The target is the chemotaxis protein CheY from an uncultured archaeon.

Target sequence: MPENLASVKHKRVLLAEDNELNRKVTLAMLKHLGYRADTVLNGIDVLLALKHKQYDLILMNVGLPVMDGLEATRQIRKLFRNGPKIIAVTAYALPGMKQKCLEAGMDDFIIKPVRLDELGTVLRNQLSHFGT

Starting nanobody binder, numbered sequentially along the chain: QVQLQESGGGLVQAGGSLRLSCAVSGISLDRRLTYWYRQAPGKQRELVAIILIDGGTKYADSAKGRFTISRDNTKNTVYLQMDNLKPEDTAVYYCNAIDKGDVYWGQGTQVTVSS

This is the structural model for those sequences.
Amino acid sequence: MPENLASVKHKRVLLAEDNELNRKVTLAMLKHLGYRADTVLNGIDVLLALKHKQYDLILMNVGLPVMDGLEATRQIRKLFRNGPKIIAVTAYALPGMKQKCLEAGMDDFIIKPVRLDELGTVLRNQLSHFGT
Amino acid sequence: QVQLQESGGGLVQAGGSLRLSCAVSGISLDRRLTYWYRQAPGKQRELVAIILIDGGTKYADSAKGRFTISRDNTKNTVYLQMDNLKPEDTAVYYCNAIDKGDVYWGQGTQVTVSS
């Protein structure tokens, strides 16, 4: 029996994405994969959401308004000692972007457009361990 | 007890300036994330400006080039200098601070920009 469906339902995902179409499409993908997600539209609201609920993973659009996803991640790592996994979602595959994401404290990244198979793989990889 | 108290709002003609102040007691603003939201009637609140923990500043596109957030740690006060005001800047402005995961809000100060 695949344990993954019950295991996935125990995992909470925060989607930080300001573009309405991208947000709706990504939520539909998350639902298809068996996740539930809460959404926020900017980097400050990521921080507020973390105050109110424990999240296992954040899908963090790098291009968030006001405080972008890299800076939001830096602030999270300063404010929360054992914060969630953070996956960058970015439109750019520029040289050095992976290093910038790692230096900000992100755990992985996805290049837009978000594809269902890639999203599923990244989420499973980041959420697969128990109490390690 | 943590208290945030905004002042400096009022009625101003388009193109004018206002300086909002947010006096904070109960926590030190040094190395604290502080920011301004605004909310116009019938609209969702909008994040306007941030001072990051390391002191850097960020602005909404609607505020860039016109608004400046700053902090005076000796007075434990955050400021929002608003220049070249437009009618669409009309809103209640709230200062906020985050300390140890807690979020503190002020009561707000009304800014009204007449055409």

Every structure and every effect on binding described here comes from computation, not from experiment.

## Round 1: p.Leu52Ile

Problem: Binder Leu52, in CDR2, rests against Glu71 and Gln75 on a target helix. How does the p.Leu52Ile variant fare compared with the starting design?

Solution: It is predicted to fare better and becomes the working design. Ile52 keeps both partners. In CDR3, binder Asp99 and Lys100 gain backbone hydrogen bonds to target Lys51, and Lys100 also meets target Leu79. Branching nearer the backbone may subtly change how the binder sits.

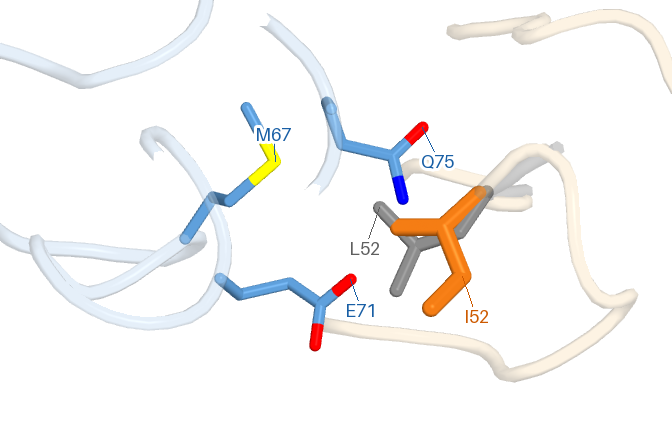
The p.Leu52Ile site, with the old side chain gray, the new one orange, and target Met67, Glu71 and Gln75 blue. In every panel, a dashed line is a polar contact in that particular model; the description keeps to bonds found in a majority of the models.

## Round 2: p.Leu29Ala

Problem: Binder Leu29, in CDR1, makes no lasting contact with the target. Does p.Leu29Ala affect binding?

Solution: It seems to: predicted binding improves greatly, and the substitution is kept. Ala29 also stays off the target, but binder Leu33 now reaches target Met67. The smaller side chain may let the loop settle differently, though the contacts hardly explain so large a gain.

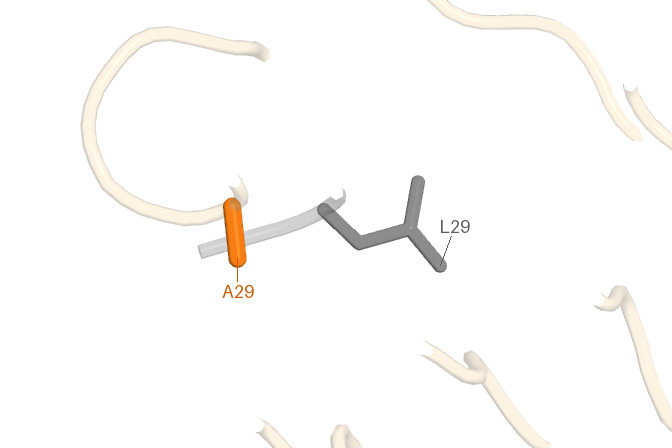
The p.Leu29Ala site, with no target residue near enough to draw.

## Round 3: p.Arg32Ile

Problem: Binder Arg32, also in CDR1, has no regular partner on the target. Is p.Arg32Ile an improvement?

Solution: No, it is a predicted regression and is dropped. Ile32 finds no partner either. Binder Leu33 loses target Met67, while binder Ile53 loses target Lys78 and its backbone hydrogen bond to target Gln75. Arginine may therefore help position the residues that do touch.

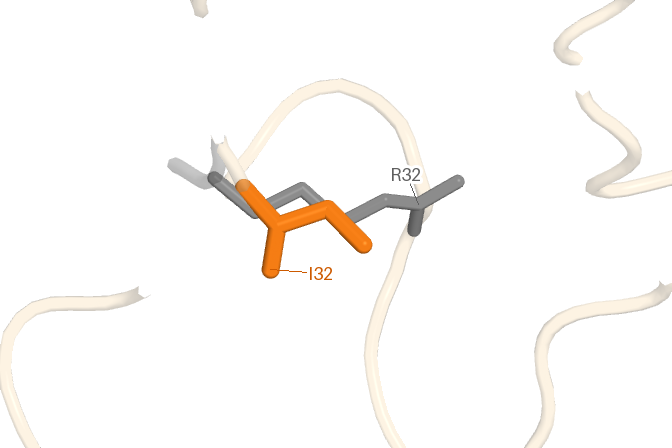
The p.Arg32Ile site, too far from the target for any of its residues to appear.

## Round 4: p.Asp99Glu

Problem: Binder Asp99, in CDR3, makes a backbone hydrogen bond to target Lys51. How does p.Asp99Glu compare with the working design?

Solution: The two fare about equally in the prediction, so Asp99 stays. Glu99 keeps the negative charge, gives up the bond and only grazes target Leu79, which suggests that this bond contributes little.

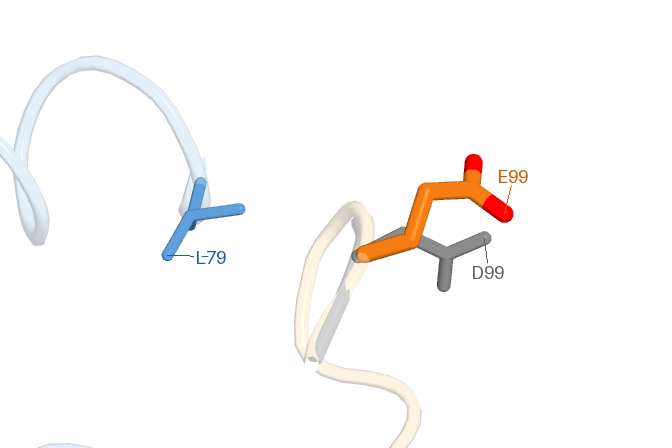
The p.Asp99Glu substitution beside target Leu79.

## Round 5: p.Ile52Tyr

Problem: Binder Ile52 lies against target Glu71 and Gln75. Does p.Ile52Tyr change how well the binder holds on?

Solution: Apparently so: computed binding weakens sharply, and Ile52 stays. Tyr52 keeps both partners and adds target Met67, but binder Leu33 loses target Ile44 and Met67, and binder Ile53 loses its hydrogen bond to target Gln75. The bulky ring probably makes room for itself at its neighbours' expense.

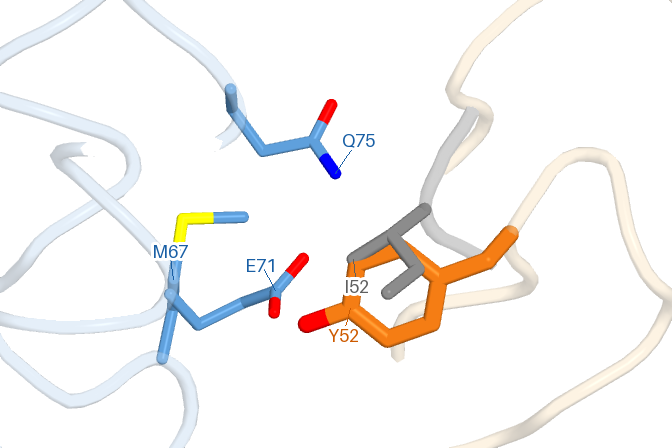
The p.Ile52Tyr substitution with target Met67, Glu71 and Gln75.

## Round 6: p.Gly101Lys

Problem: Binder Gly101, in CDR3, just brushes target Lys51. Does p.Gly101Lys improve binding?

Solution: Yes, an improvement is predicted, and Lys101 joins the working design. It too only brushes target Lys51, a like charge, so the contacts do not explain the gain. Replacing a flexible glycine may steady the loop.

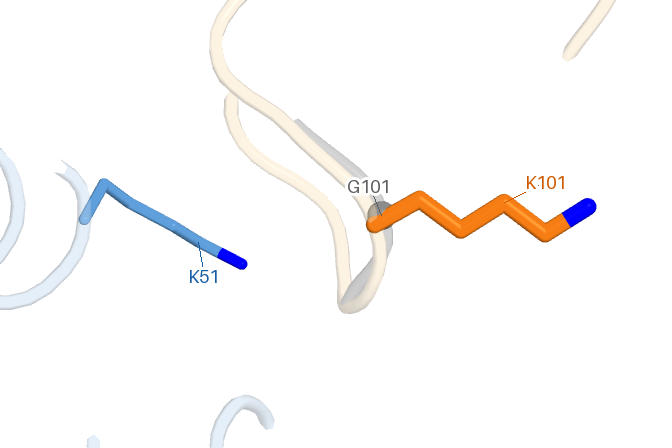
The p.Gly101Lys substitution beside target Lys51.

## Round 7: p.Leu33Phe

Problem: Binder Leu33, in CDR1, nestles among target Ile44, Met67 and Gln75. How does the p.Leu33Phe variant fare?

Solution: It is predicted to fare far worse and is set aside. Phe33 keeps those partners and adds target Leu47. Binder Ile98 gains target Lys51, but binder Ile50 loses target Met67. The ring may be too large for this mostly hydrophobic patch, touching more of it while fitting less well.

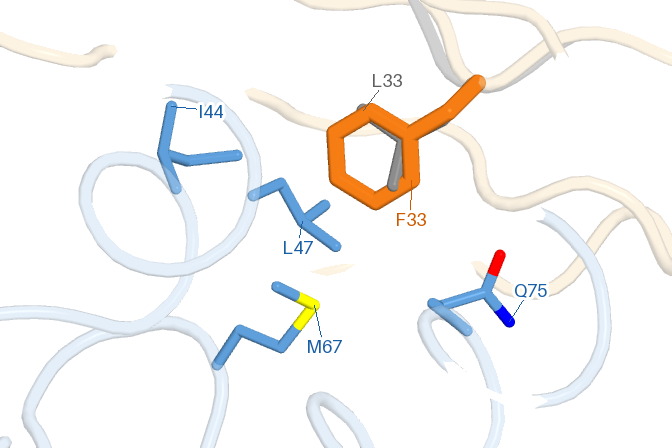
The p.Leu33Phe substitution among target Ile44, Leu47, Met67 and Gln75.

## Round 8: p.Ile53His

Problem: Binder Ile53, in CDR2, leans on target Lys78 and Leu79 and forms a backbone hydrogen bond to target Gln75. Does p.Ile53His make a difference?

Solution: It seems to: modelled binding weakens, so Ile53 remains. His53 retains only target Lys78, and binder Ile52 loses target Glu71. A flat, polar ring probably matches leucine and the hydrocarbon stem of lysine less well than isoleucine does.

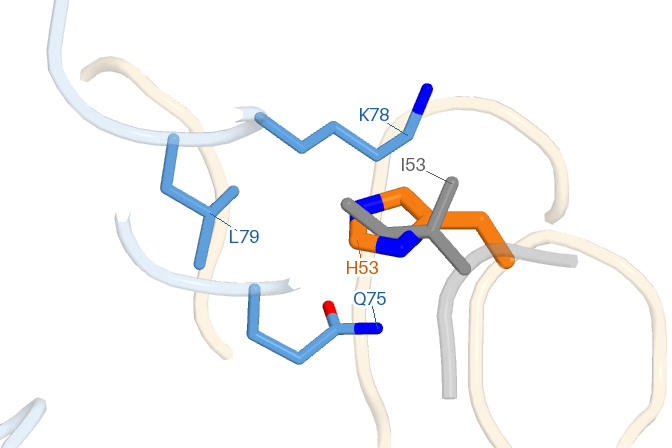
The p.Ile53His substitution with target Gln75, Lys78 and Leu79.

## Round 9: p.Ile52Tyr

Problem: Binder Ile52 still contacts target Glu71 and Gln75, but the working design now carries Lys101. Is p.Ile52Tyr an improvement in this setting?

Solution: No, it is again a large predicted regression and is discarded. Tyr52 adds target Met67, and binder Leu47 picks up target Asn42. As before, binder Leu33 parts from target Ile44 and Met67, and binder Ile53 loses its hydrogen bond. The repeated losses support crowding as the cause.

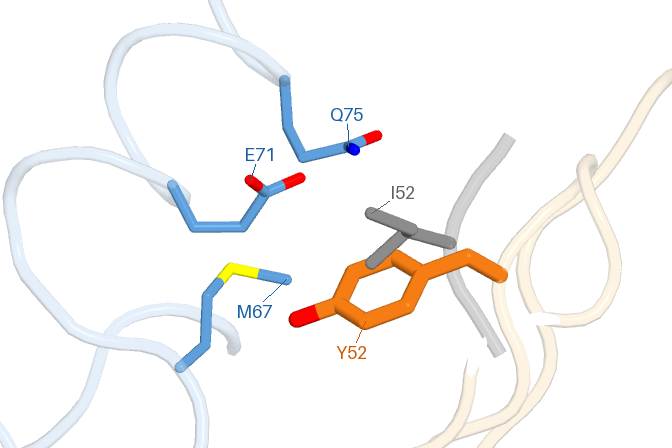
The p.Ile52Tyr substitution beside target Met67, Glu71 and Gln75.

## Round 10: p.Asp102Glu

Problem: Binder Asp102, in CDR3, has only a glancing contact with target Lys51. How does p.Asp102Glu measure up to the working design?

Solution: Predicted binding is about equal, and Asp102 is retained. Glu102 meets the same lysine just as lightly, so the extra reach seems to add nothing.

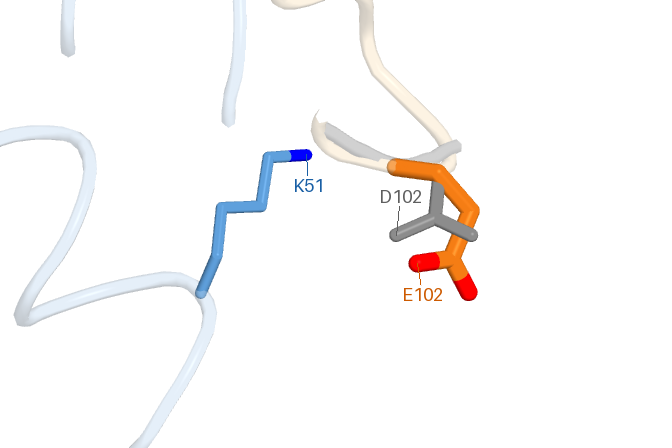
The p.Asp102Glu substitution near target Lys51.

## Round 11: p.Tyr35Gln

Problem: Binder Tyr35, in CDR1, presses against target Ile44. Does p.Tyr35Gln alter binding?

Solution: It appears to: binding is expected to weaken, and Tyr35 stays. Gln35 still touches target Ile44, binder Leu33 gains target Leu79, and binder Ile98 gains target Ile44 and Lys51. However, binder Ile50 and Trp105 lose target Met67 and Leu48, respectively. The aromatic ring probably covers target Ile44 better than a polar amide can.

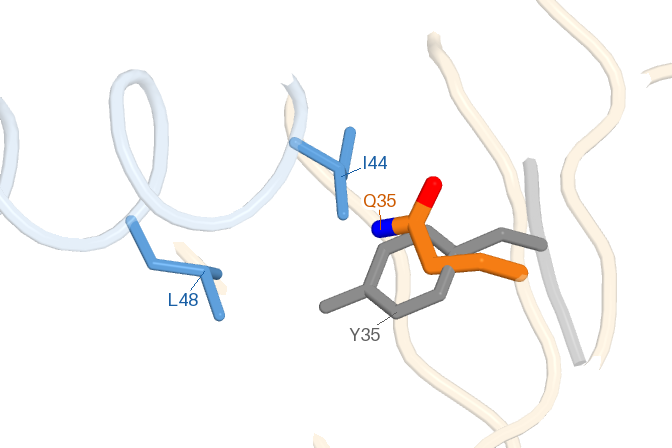
The p.Tyr35Gln substitution with target Ile44 and Leu48.

## Round 12: p.Leu33Lys

Problem: Binder Leu33 sits against target Ile44, Met67 and Gln75. Does p.Leu33Lys represent an improvement?

Solution: No, the prediction is a severe regression, and Leu33 stays. The variant cannot be placed reliably on the target, so its contacts are unknown. Burying a charge beside isoleucine and methionine is likely to be costly.

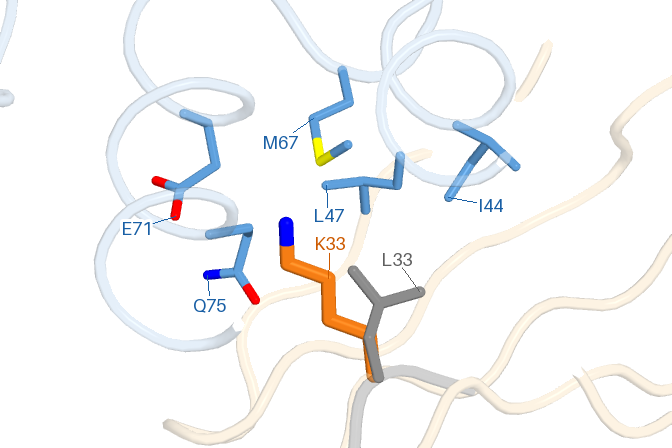
The p.Leu33Lys variant laid onto the earlier design's pose, with target Ile44, Leu47, Met67, Glu71 and Gln75.

## Round 13: p.Leu33Thr

Problem: With binder Leu33 still bridging target Ile44, Met67 and Gln75, how does the uncharged substitution p.Leu33Thr fare?

Solution: It fares far worse in the computation and is not kept. Again, no trustworthy bound arrangement emerges. Threonine may be too short and polar, which, alongside phenylalanine and lysine, suggests that both size and hydrophobicity matter here.

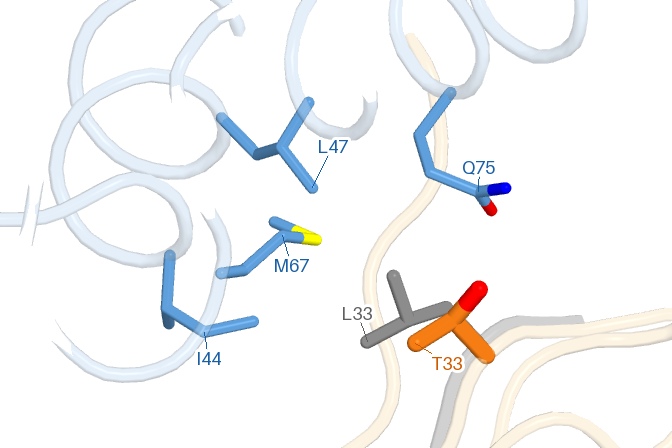
The p.Leu33Thr variant laid onto the earlier design's pose, with target Ile44, Leu47, Met67 and Gln75.

## Round 14: p.Lys58Tyr

Problem: Binder Lys58, in CDR2, lies along target Val66 and Glu71. Does p.Lys58Tyr affect binding?

Solution: It doesn't appear to: predicted binding is much the same, so Lys58 remains. Tyr58 keeps both partners, reaches target Met67 and hydrogen-bonds to target Glu71, while binder Ile53 loses its bond to target Gln75. The gains and losses may cancel.

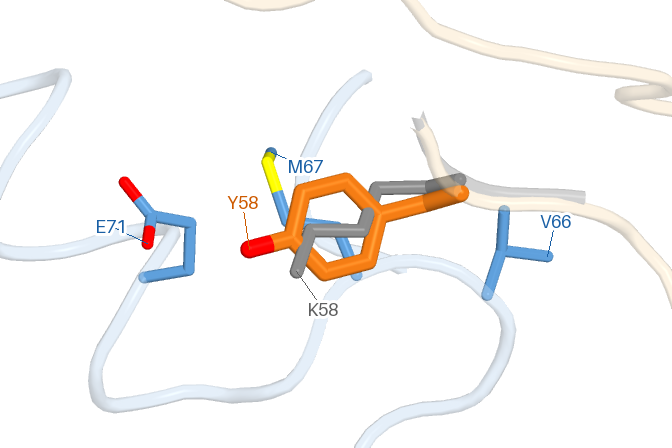
The p.Lys58Tyr substitution with target Val66, Met67 and Glu71.

## Round 15: p.Val103Ser

Problem: Binder Val103, in CDR3, fits against target Leu48 and Lys51. Is p.Val103Ser a step forward?

Solution: No, it is a large predicted step back, and Val103 stays. Ser103 only skims target Leu48, Lys51 and His52, although binder Ile98 gains target Lys51. Small, polar serine probably cannot replace valine's hydrophobic cover over this helix.

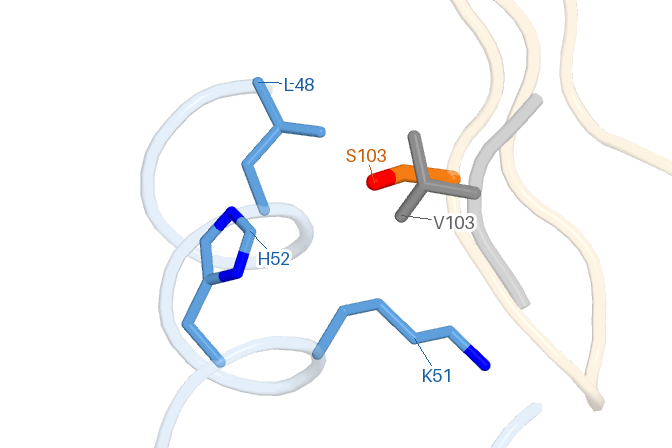
The p.Val103Ser substitution with target Leu48, Lys51 and His52.

## What the target wants

The best design carries p.Leu29Ala + p.Leu52Ile + p.Gly101Lys and is predicted to bind far better than the starting nanobody.

Final sequence: QVQLQESGGGLVQAGGSLRLSCAVSGISADRRLTYWYRQAPGKQRELVAIIIIDGGTKYADSAKGRFTISRDNTKNTVYLQMDNLKPEDTAVYYCNAIDKKDVYWGQGTQVTVSS

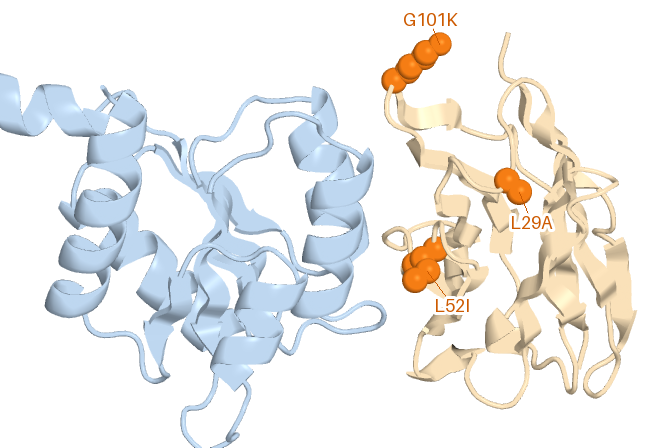
The whole final complex, with the target pale blue, the binder pale orange and the side chains that differ from the start as orange spheres.

The predictions favor a closely fitted, largely hydrophobic interface. Binder Leu33, Tyr35, Leu47 and Ile50 together cover target Ile44, Val66 and Met67. Position 33 does best with leucine's medium-sized, nonpolar side chain, and position 35 prefers an aromatic ring to an amide.

On one flank, binder Ile52 and Ile53 meet target Glu71, Gln75, Lys78 and Leu79, with isoleucine the best residue tried at both positions. On the other, binder Ile98, Val103 and Trp105 gather around target Leu48, where nonpolar valine is strongly favored over serine. Outside the close packing, the predictions favor binder Ala29, Arg32 and Lys101, perhaps through loop shape, and tolerate the substitutions tried at 58, 99 and 102.

The changes to avoid in the binder, by these predictions, are bulky rings at 33 or 52 and polar or charged replacements at 33, 35, 53 or 103. An added contact is of little use if it disturbs the fit around it.